# Refining an antibody Fv against a bacterial ester cyclase

The target was an ester cyclase from Dehalobacterium formicoaceticum. The site combined an acidic helical surface with a neighbouring helix and loops that offered backbone groups and nonpolar side chains.

Target sequence: MTIEQNKGVIRDLIEENSVDGIDELCALNFVGHLPYFPVPVGKAEFLEFAKMLFTAFPDLNHDIEFQVAENDIVTSCINVSGTHLGEFKVGENEGIPATGNKVEFYDLLIARMENGKAVEIWAQLDALGLLRQLGAPFLK

Starting Fv: VH: EVQLQQSGPDLVKPGASVKISCKTSGYTITDYSMHWVKQSHGKSLEWIGGIRKGGRRTSYNQKFKDKATMTVDKSSSTGYMELRSLTSEDSAVYYCTRDGDDKGMKNIFAYWGQGTLVTVSS VL: DIQMTQTTSSLSASLGDRVTITCSASQGNINQLNWYQQKPDGTVKLLIYYVSILYSGVPSRFSGSGSGTDYSLTISNLEPEDIATYYCQQTFSYPMTFGGGTKLEIK

Folding the sequences together gives this model.
Amino acid sequence: MTIEQNKGVIRDLIEENSVDGIDELCALNFVGHLPYFPVPVGKAEFLEFAKMLFTAFPDLNHDIEFQVAENDIVTSCINVSGTHLGEFKVGENEGIPATGNKVEFYDLLIARMENGKAVEIWAQLDALGLLRQLGAPFLK
Amino acid sequence: EVQLQQSGPDLVKPGASVKISCKTSGYTITDYSMHWVKQSHGKSLEWIGGIRKGGRRTSYNQKFKDKATMTVDKSSSTGYMELRSLTSEDSAVYYCTRDGDDKGMKNIFAYWGQGTLVTVSS
Amino acid sequence: DIQMTQTTSSLSASLGDRVTITCSASQGNINQLNWYQQKPDGTVKLLIYYVSILYSGVPSRFSGSGSGTDYSLTISNLEPEDIATYYCQQTFSYPMTFGGGTKLEIK
Repeated sequence: MTIEQNKGVIRDLIEENSVDGIDELCALNFVGHLPYFPVPVGKAEFLEFAKMLFTAFPDLNHDIEFQVAENDIVTSCINVSGTHLGEFKVGENEGIPATGNKVEFYDLLIARMENGKAVEIWAQLDALGLLRQLGAPFLK
Repeated sequence: EVQLQQSGPDLVKPGASVKISCKTSGYTITDYSMHWVKQSHGKSLEWIGGIRKGGRRTSYNQKFKDKATMTVDKSSSTGYMELRSLTSEDSAVYYCTRDGDDKGMKNIFAYWGQGTLVTVSS
Repeated sequence: DIQMTQTTSSLSASLGDRVTITCSASQGNINQLNWYQQKPDGTVKLLIYYVSILYSGVPSRFSGSGSGTDYSLTISNLEPEDIATYYCQQTFSYPMTFGGGTKLEIK
């Protein structure tokens, strides 16, 4: 796969922002280094995290500011926005019920590619900033 | 003004194929996903599938994966759905829809075609 | 697959009535749930999206609510033009699915 093809696959993954896109464009042996998870997770956990985001922000939008790529690595700088209209809950932590707040934050997503699919991602977002926008005073 | 204009009714024989058109105006067809919906006589709506990025990405309901083929012709701003190996169970009204409104809200069928009646008879 | 159930297949009501149409999902926390109106001539229009947000140009007598697995569409002051069949739809997960529809008739 060329660098431009890999950038295209990751652009589709980000912009479609869907469970179906993750299922198709991520490999079966996928490994995700996701926000709020202390250890790397598999594809099933990534799908559940995505479902949680769609529940919390049904209008979730990803606007790619830029992408850079070298060899099998694609890095995307993403402006993420949405409205908090459902519960935001990661794992067994106490969830944050809908607030109606609009949110906006950046996400840096690094993907390692193999055979036109994402085999590993690192997602770094402003996790404290997002929780602050949701009105979460428990950040001690 | 966004409009989706579907082709007229079809009377077709079992085993044949039919191709329904959905001509769009008021927007760029490749900027939005087009979806197709089946409504059998007096019954609920069934999602057939969606086609996005001018055909680069498609998603089919598994029920229809071997029955329907969706395409888009950018030059005529027209989407198509071909139904093959027709049986009486394919007799229905078929709708095309545009996913998304003009404000960027997604996963909502904001605009619908008028429907195309397909009748499969002997 | 997420199943959407509208247990009431038809309703009769008088003009001016408050009408509530219900929809249940086989899985909870579906925040991408829409309501559509299909007129007798087959014309389909979006009424409510994301559970409770009124689509542009839809009369304010329509409202949506719900959480968990249970959702509803309410018409607060039934008008003659509201003769239609109403469908809920989830777009949270593929395949997208619709409820069975509730036909509203005016006495």

Nothing was measured here: every structure and outcome was computed. Numbering runs sequentially along each chain, and binder residues are marked heavy or light. Each step edited the parent sequence, the best design up to that point.

## Step 1: heavy S59Q

The predicted verdict on heavy S59Q was a severely impaired binder. The serine, in CDR-H2, had hydrogen-bonded to target D20, while the variant could not be placed reliably on the target. Glutamine also forms hydrogen bonds, but it may have been too long for this space. The edit was dropped.

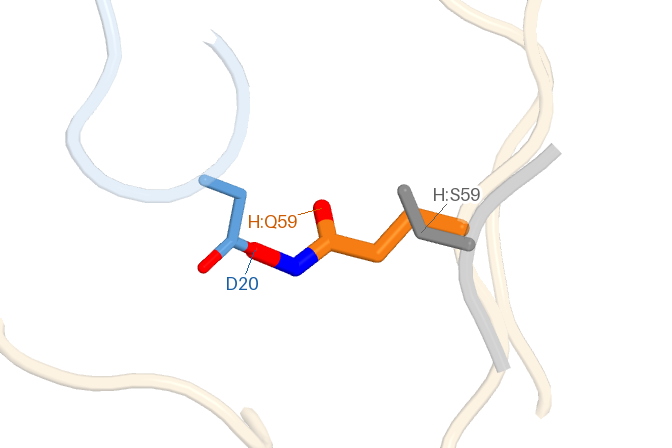
Heavy S59Q beside target D20, with the old side chain in gray, the new one in orange and the target in blue. Here and below, any dashes link polar atoms that lie close in one sampled model; some don't hold up in repeat predictions, and the text doesn't count them.

## Step 2: heavy R57Y and light Y94N

The variant carrying heavy R57Y and light Y94N was predicted to bind far less tightly than the parent sequence. Heavy R57, in CDR-H2, had formed salt bridges with target E16 and E24 and lain against D12, E16 and L25. Light Y94, in CDR-L3, had rested on target D20.

No dependable pose emerged. Removing a positive charge from an acidic patch was a plausible cause, although this step alone could not separate the edits. Neither was kept.

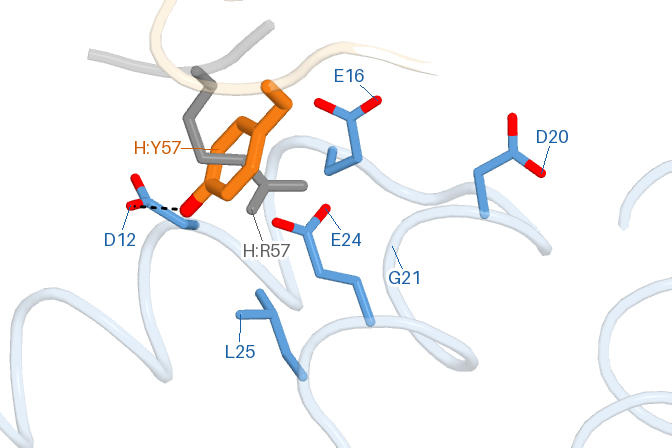
Heavy R57Y with target D12, E16, D20, G21, E24 and L25.

## Step 3: heavy D102N

With heavy D102N in place, the modelled binder appeared to outbind the parent sequence. Neither residue at this CDR-H3 position made a lasting target contact. Nearby, however, heavy K103 gained packing against target N61 and a salt bridge to D63, and heavy K106 gained a hydrogen bond to the backbone of target E15. Heavy R57 lost its packing against target E16.

Asparagine keeps the shape of aspartate without the charge, which may have eased repulsion from the acidic surface or freed the neighbouring lysines. This variant became the parent sequence.

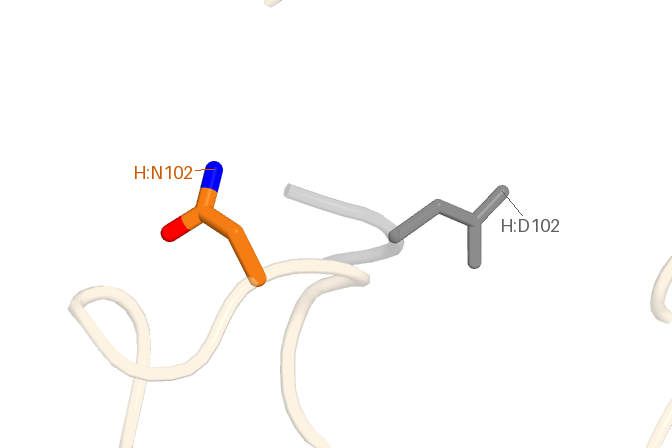
Heavy D102N, with the old binder laid onto the new pose and no target residue near enough to draw.

## Step 4: heavy K106Y

With heavy K106Y, predicted binding weakened sharply. This CDR-H3 lysine had hydrogen-bonded to the backbone of target E15 and E16 and leaned against E16. The variant gave no trustworthy pose. A bulky, neutral ring probably suited this acidic spot less well than a flexible, positive chain, and the lysine stayed.

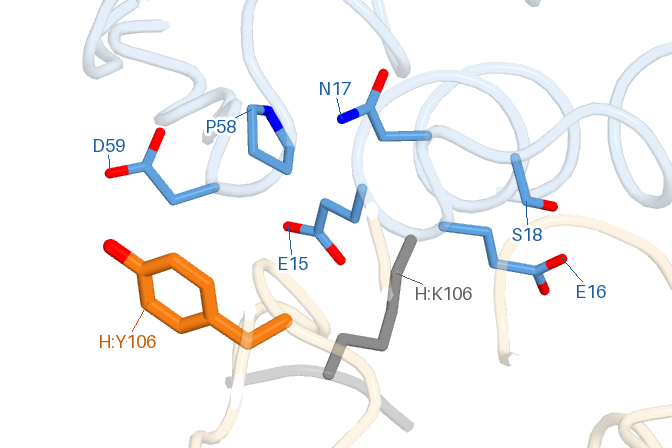
Heavy K106Y laid onto the earlier pose, near target E15, E16, N17, S18, P58 and D59.

## Step 5: heavy R57E and heavy K103H

Once heavy R57E and heavy K103H were made, computed recognition of the target deteriorated greatly. In the parent sequence, the arginine had paired with target D12, E16 and E24, and the lysine with target D63. The variant's placement was uncertain. Glutamate would put a negative charge among three acids, and a mostly neutral histidine would be a poor salt-bridge partner, so either could have contributed. Both were discarded.

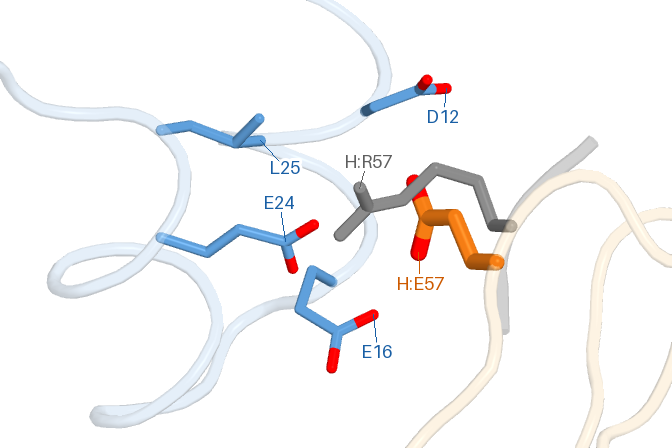
Heavy R57E with target D12, E16, E24 and L25.

## Step 6: light Y94N

For light Y94N alone, the predicted verdict was a roughly equivalent binder. Like tyrosine, asparagine packed against target D20 and made a hydrogen bond to it. Elsewhere, heavy K53 lost salt bridges to target D12 and E15, and heavy K106 lost its bond to the target E15 backbone.

The ring seemed dispensable, which pointed to heavy R57Y as the likely cause of the loss in step 2. The parent sequence was unchanged.

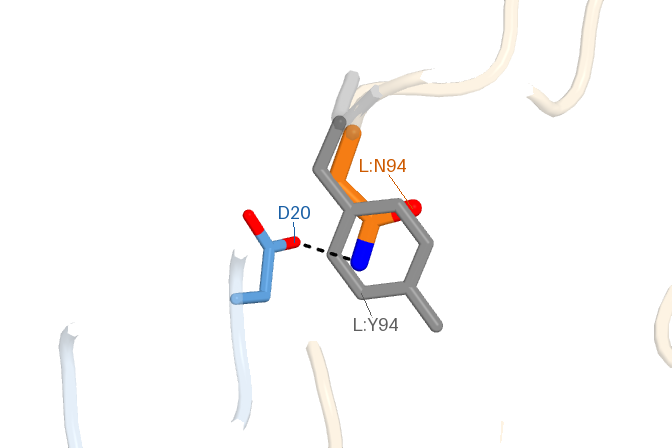
Light Y94N next to target D20.

## Step 7: light I53H and light Y94D

The variant with light I53H and light Y94D was predicted to bind about as tightly as the parent sequence. At light 53, in CDR-L2, both residues only grazed target L85. The new aspartate still packed against target D20, despite bringing like charges together. Other contacts shifted both ways, and gains such as a hydrogen bond from heavy K106 to the target L60 backbone may have offset the repulsion. Neither edit was carried forward.

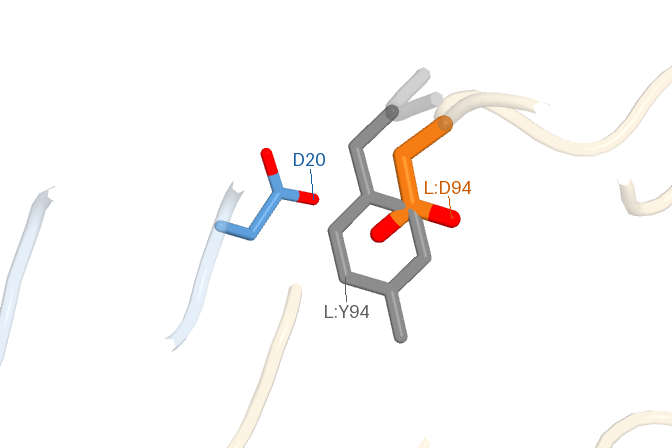
Light Y94D next to target D20.

## Step 8: light S52F and light Y94F

With light S52F and light Y94F in place, the binder was expected to outbind the parent sequence. The CDR-L2 serine had made no stable contact, whereas phenylalanine just reached target L85. Light F94 kept the packing and backbone hydrogen bond with target D20, neither of which needed the tyrosine hydroxyl.

Heavy K106 lost its bonds to the backbone of target E15 and E16, suggesting that step 4 had reflected bulk or charge more than those bonds. The contacts did not clearly explain the gain, and neither edit could be credited alone. Both entered the parent sequence.

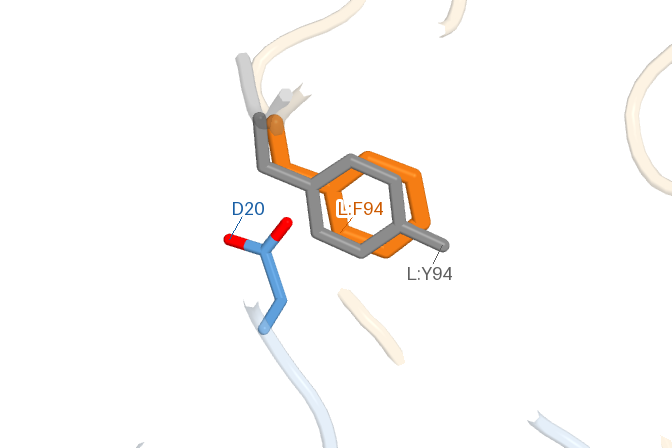
Light Y94F next to target D20.

## Step 9: light T91I and light F92L

With light T91I and light F92L, both in CDR-L3, predicted binding held about steady. Light 91 had no persistent contact before or after. At light 92, phenylalanine had packed against target K51 and F54, and leucine kept only F54, while light N29 gained contact with target T55. A smaller nonpolar side chain seemed adequate, but the pair was not adopted.

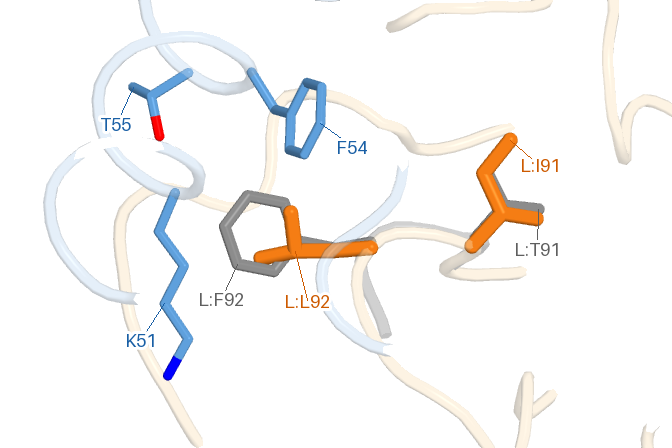
Light F92L and light T91I with target K51, F54 and T55.

## Step 10: heavy K53R and light N31I

When heavy K53R and light N31I were made, modelled recognition deteriorated. The new CDR-H2 arginine preserved the salt bridges to target D12 and E15 and added packing against E15. In CDR-L1, light N31 had hydrogen-bonded to the backbone of target T55 and L85 and packed against T55 and P58. Isoleucine retained only the P58 contact, and neighbouring hydrogen bonds rearranged.

An isoleucine side chain cannot bond to backbone groups, making it the likelier cause, though it was not tested alone. Both edits were dropped.

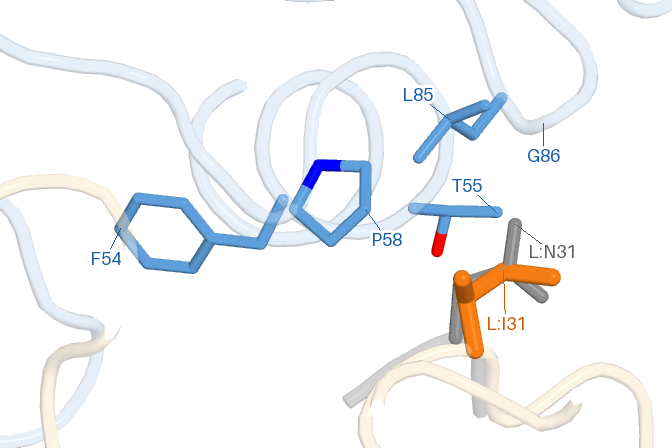
Light N31I among target F54, T55, P58, L85 and G86.

## Step 11: heavy R56F and light I53L

The computed verdict on heavy R56F with light I53L was an impaired binder. Heavy R56, in CDR-H2, had formed a salt bridge with target D12. Phenylalanine found no lasting contact, and heavy K53 also lost its bridge to that aspartate. Leucine gave up the faint contact of light I53 with target L85. The lost charge pairing probably mattered more, and the parent sequence stood.

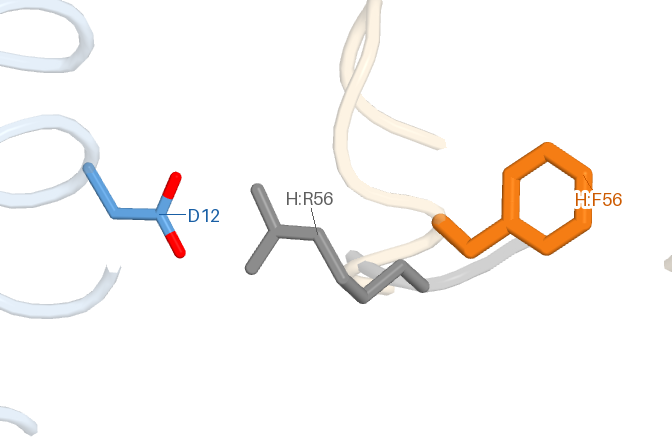
Heavy R56F beside target D12.

## Step 12: heavy R57S

The heavy R57S variant was predicted to bind far less tightly than the parent sequence. Arginine had bridged to target D12, E16 and E24 and packed against D12 and L25; with serine, no reliable pose was found. Serine has neither the charge nor the reach, and this single edit suggested that the other basic residues could not compensate. It was rejected.

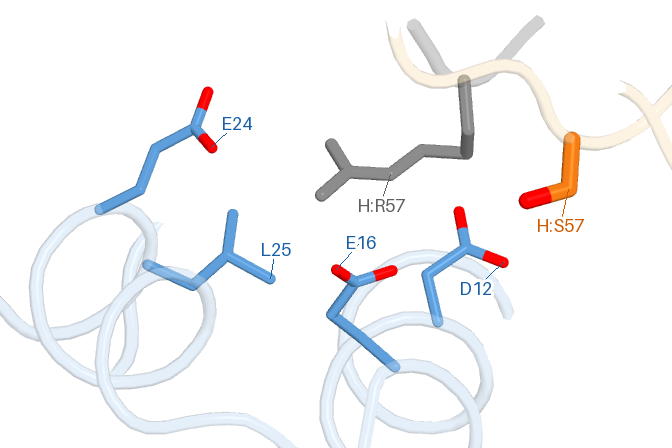
Heavy R57S with target D12, E16, E24 and L25.

## Step 13: light Y50A

With light Y50A in place, the modelled binder appeared to outbind the parent sequence by a wide margin. The CDR-L2 tyrosine had hydrogen-bonded to the target P58 backbone and packed against P58 and D59. Alanine kept only the P58 packing, but heavy M105 and light I53 now settled against target D59, and light F52 against target L85.

Removing the ring may have let these neighbours sit closer. That apparently outweighed further losses: the heavy K103 bridge to target D63 and the light Q32 bond to the target P58 backbone. The edit joined the parent sequence.

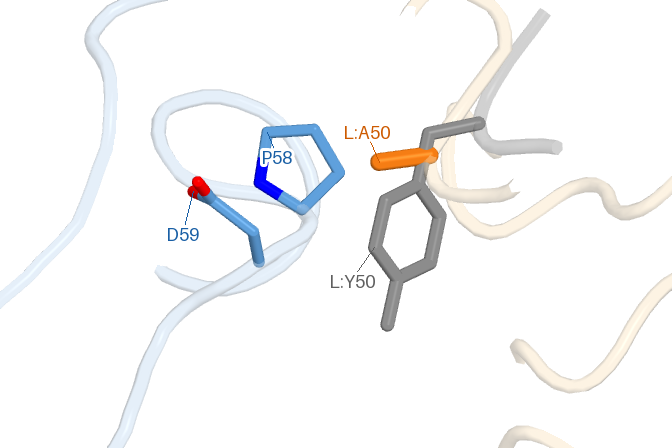
Light Y50A with target P58 and D59.

## Step 14: heavy R57M

With heavy R57M, predicted binding weakened greatly. Methionine lay against target D12, E16 and L25 but could not replace the salt bridges to E16 and E24. Heavy R52 picked up target E24, while heavy M105 left target D59 and light F94 lost its backbone bond to target D20. Since local packing survived, the missing charge was the likeliest explanation. Arginine was retained.

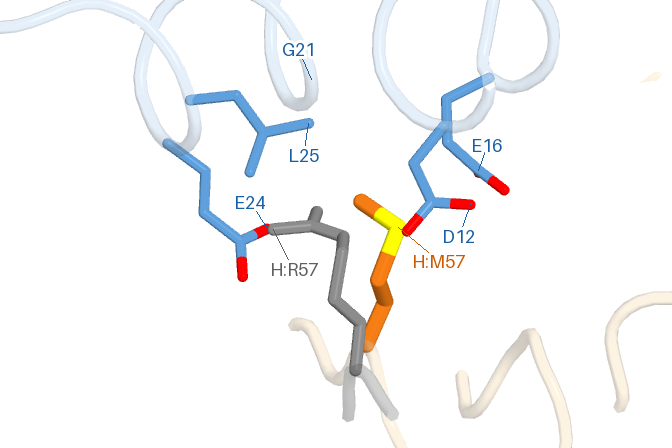
Heavy R57M with target D12, E16, G21, E24 and L25.

## Step 15: light N31Y and light F92W

Once light N31Y and light F92W were made, computed recognition deteriorated severely. Tyrosine touched target T55 but lost the asparagine's P58 packing and its bonds to the T55 and L85 backbone. Light N29 and light Q32 also lost contacts. Tryptophan rested on target K51, as phenylalanine had. The pattern echoed step 10, although the added bulk at light 92 could have contributed. Neither edit was kept.

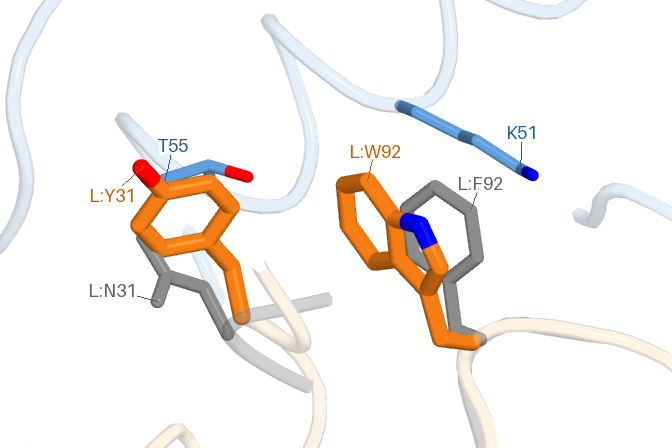
Light N31Y and light F92W near target K51 and T55, with the old binder laid onto the new pose.

## The resulting design

The best design combined heavy D102N with light Y50A, S52F and Y94F. It had a confidently modelled interface and was predicted to bind far better than the starting Fv.

Final sequence: VH: EVQLQQSGPDLVKPGASVKISCKTSGYTITDYSMHWVKQSHGKSLEWIGGIRKGGRRTSYNQKFKDKATMTVDKSSSTGYMELRSLTSEDSAVYYCTRDGDNKGMKNIFAYWGQGTLVTVSS VL: DIQMTQTTSSLSASLGDRVTITCSASQGNINQLNWYQQKPDGTVKLLIYAVFILYSGVPSRFSGSGSGTDYSLTISNLEPEDIATYYCQQTFSFPMTFGGGTKLEIK

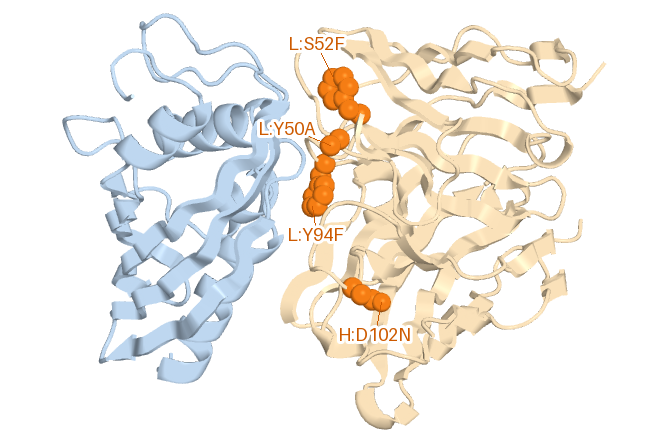
The final complex, with the target in pale blue, the binder in pale orange and the changed side chains as orange spheres.

## What this target wants from a binder

The predictions favored positive side chains facing target D12, E15, E16 and E24, supplied by heavy R52, K53, R56 and, most clearly, R57. They also preferred serine to glutamine at heavy 59, neutral asparagine to aspartate at heavy 102, and lysine to tyrosine at heavy 106.

Around target T55, P58, D59 and L85, they favored a small residue at light 50 with nonpolar neighbours at light 52 and 53. Paired edits also supported a hydrogen-bonding asparagine at light 31. Light 94 tolerated varied side chains, and light 92 appeared to accept leucine. The changes the predictions argued against were removing positive charge opposite the acidic patch and putting bulkier residues where heavy S59 and light N31 had made hydrogen bonds.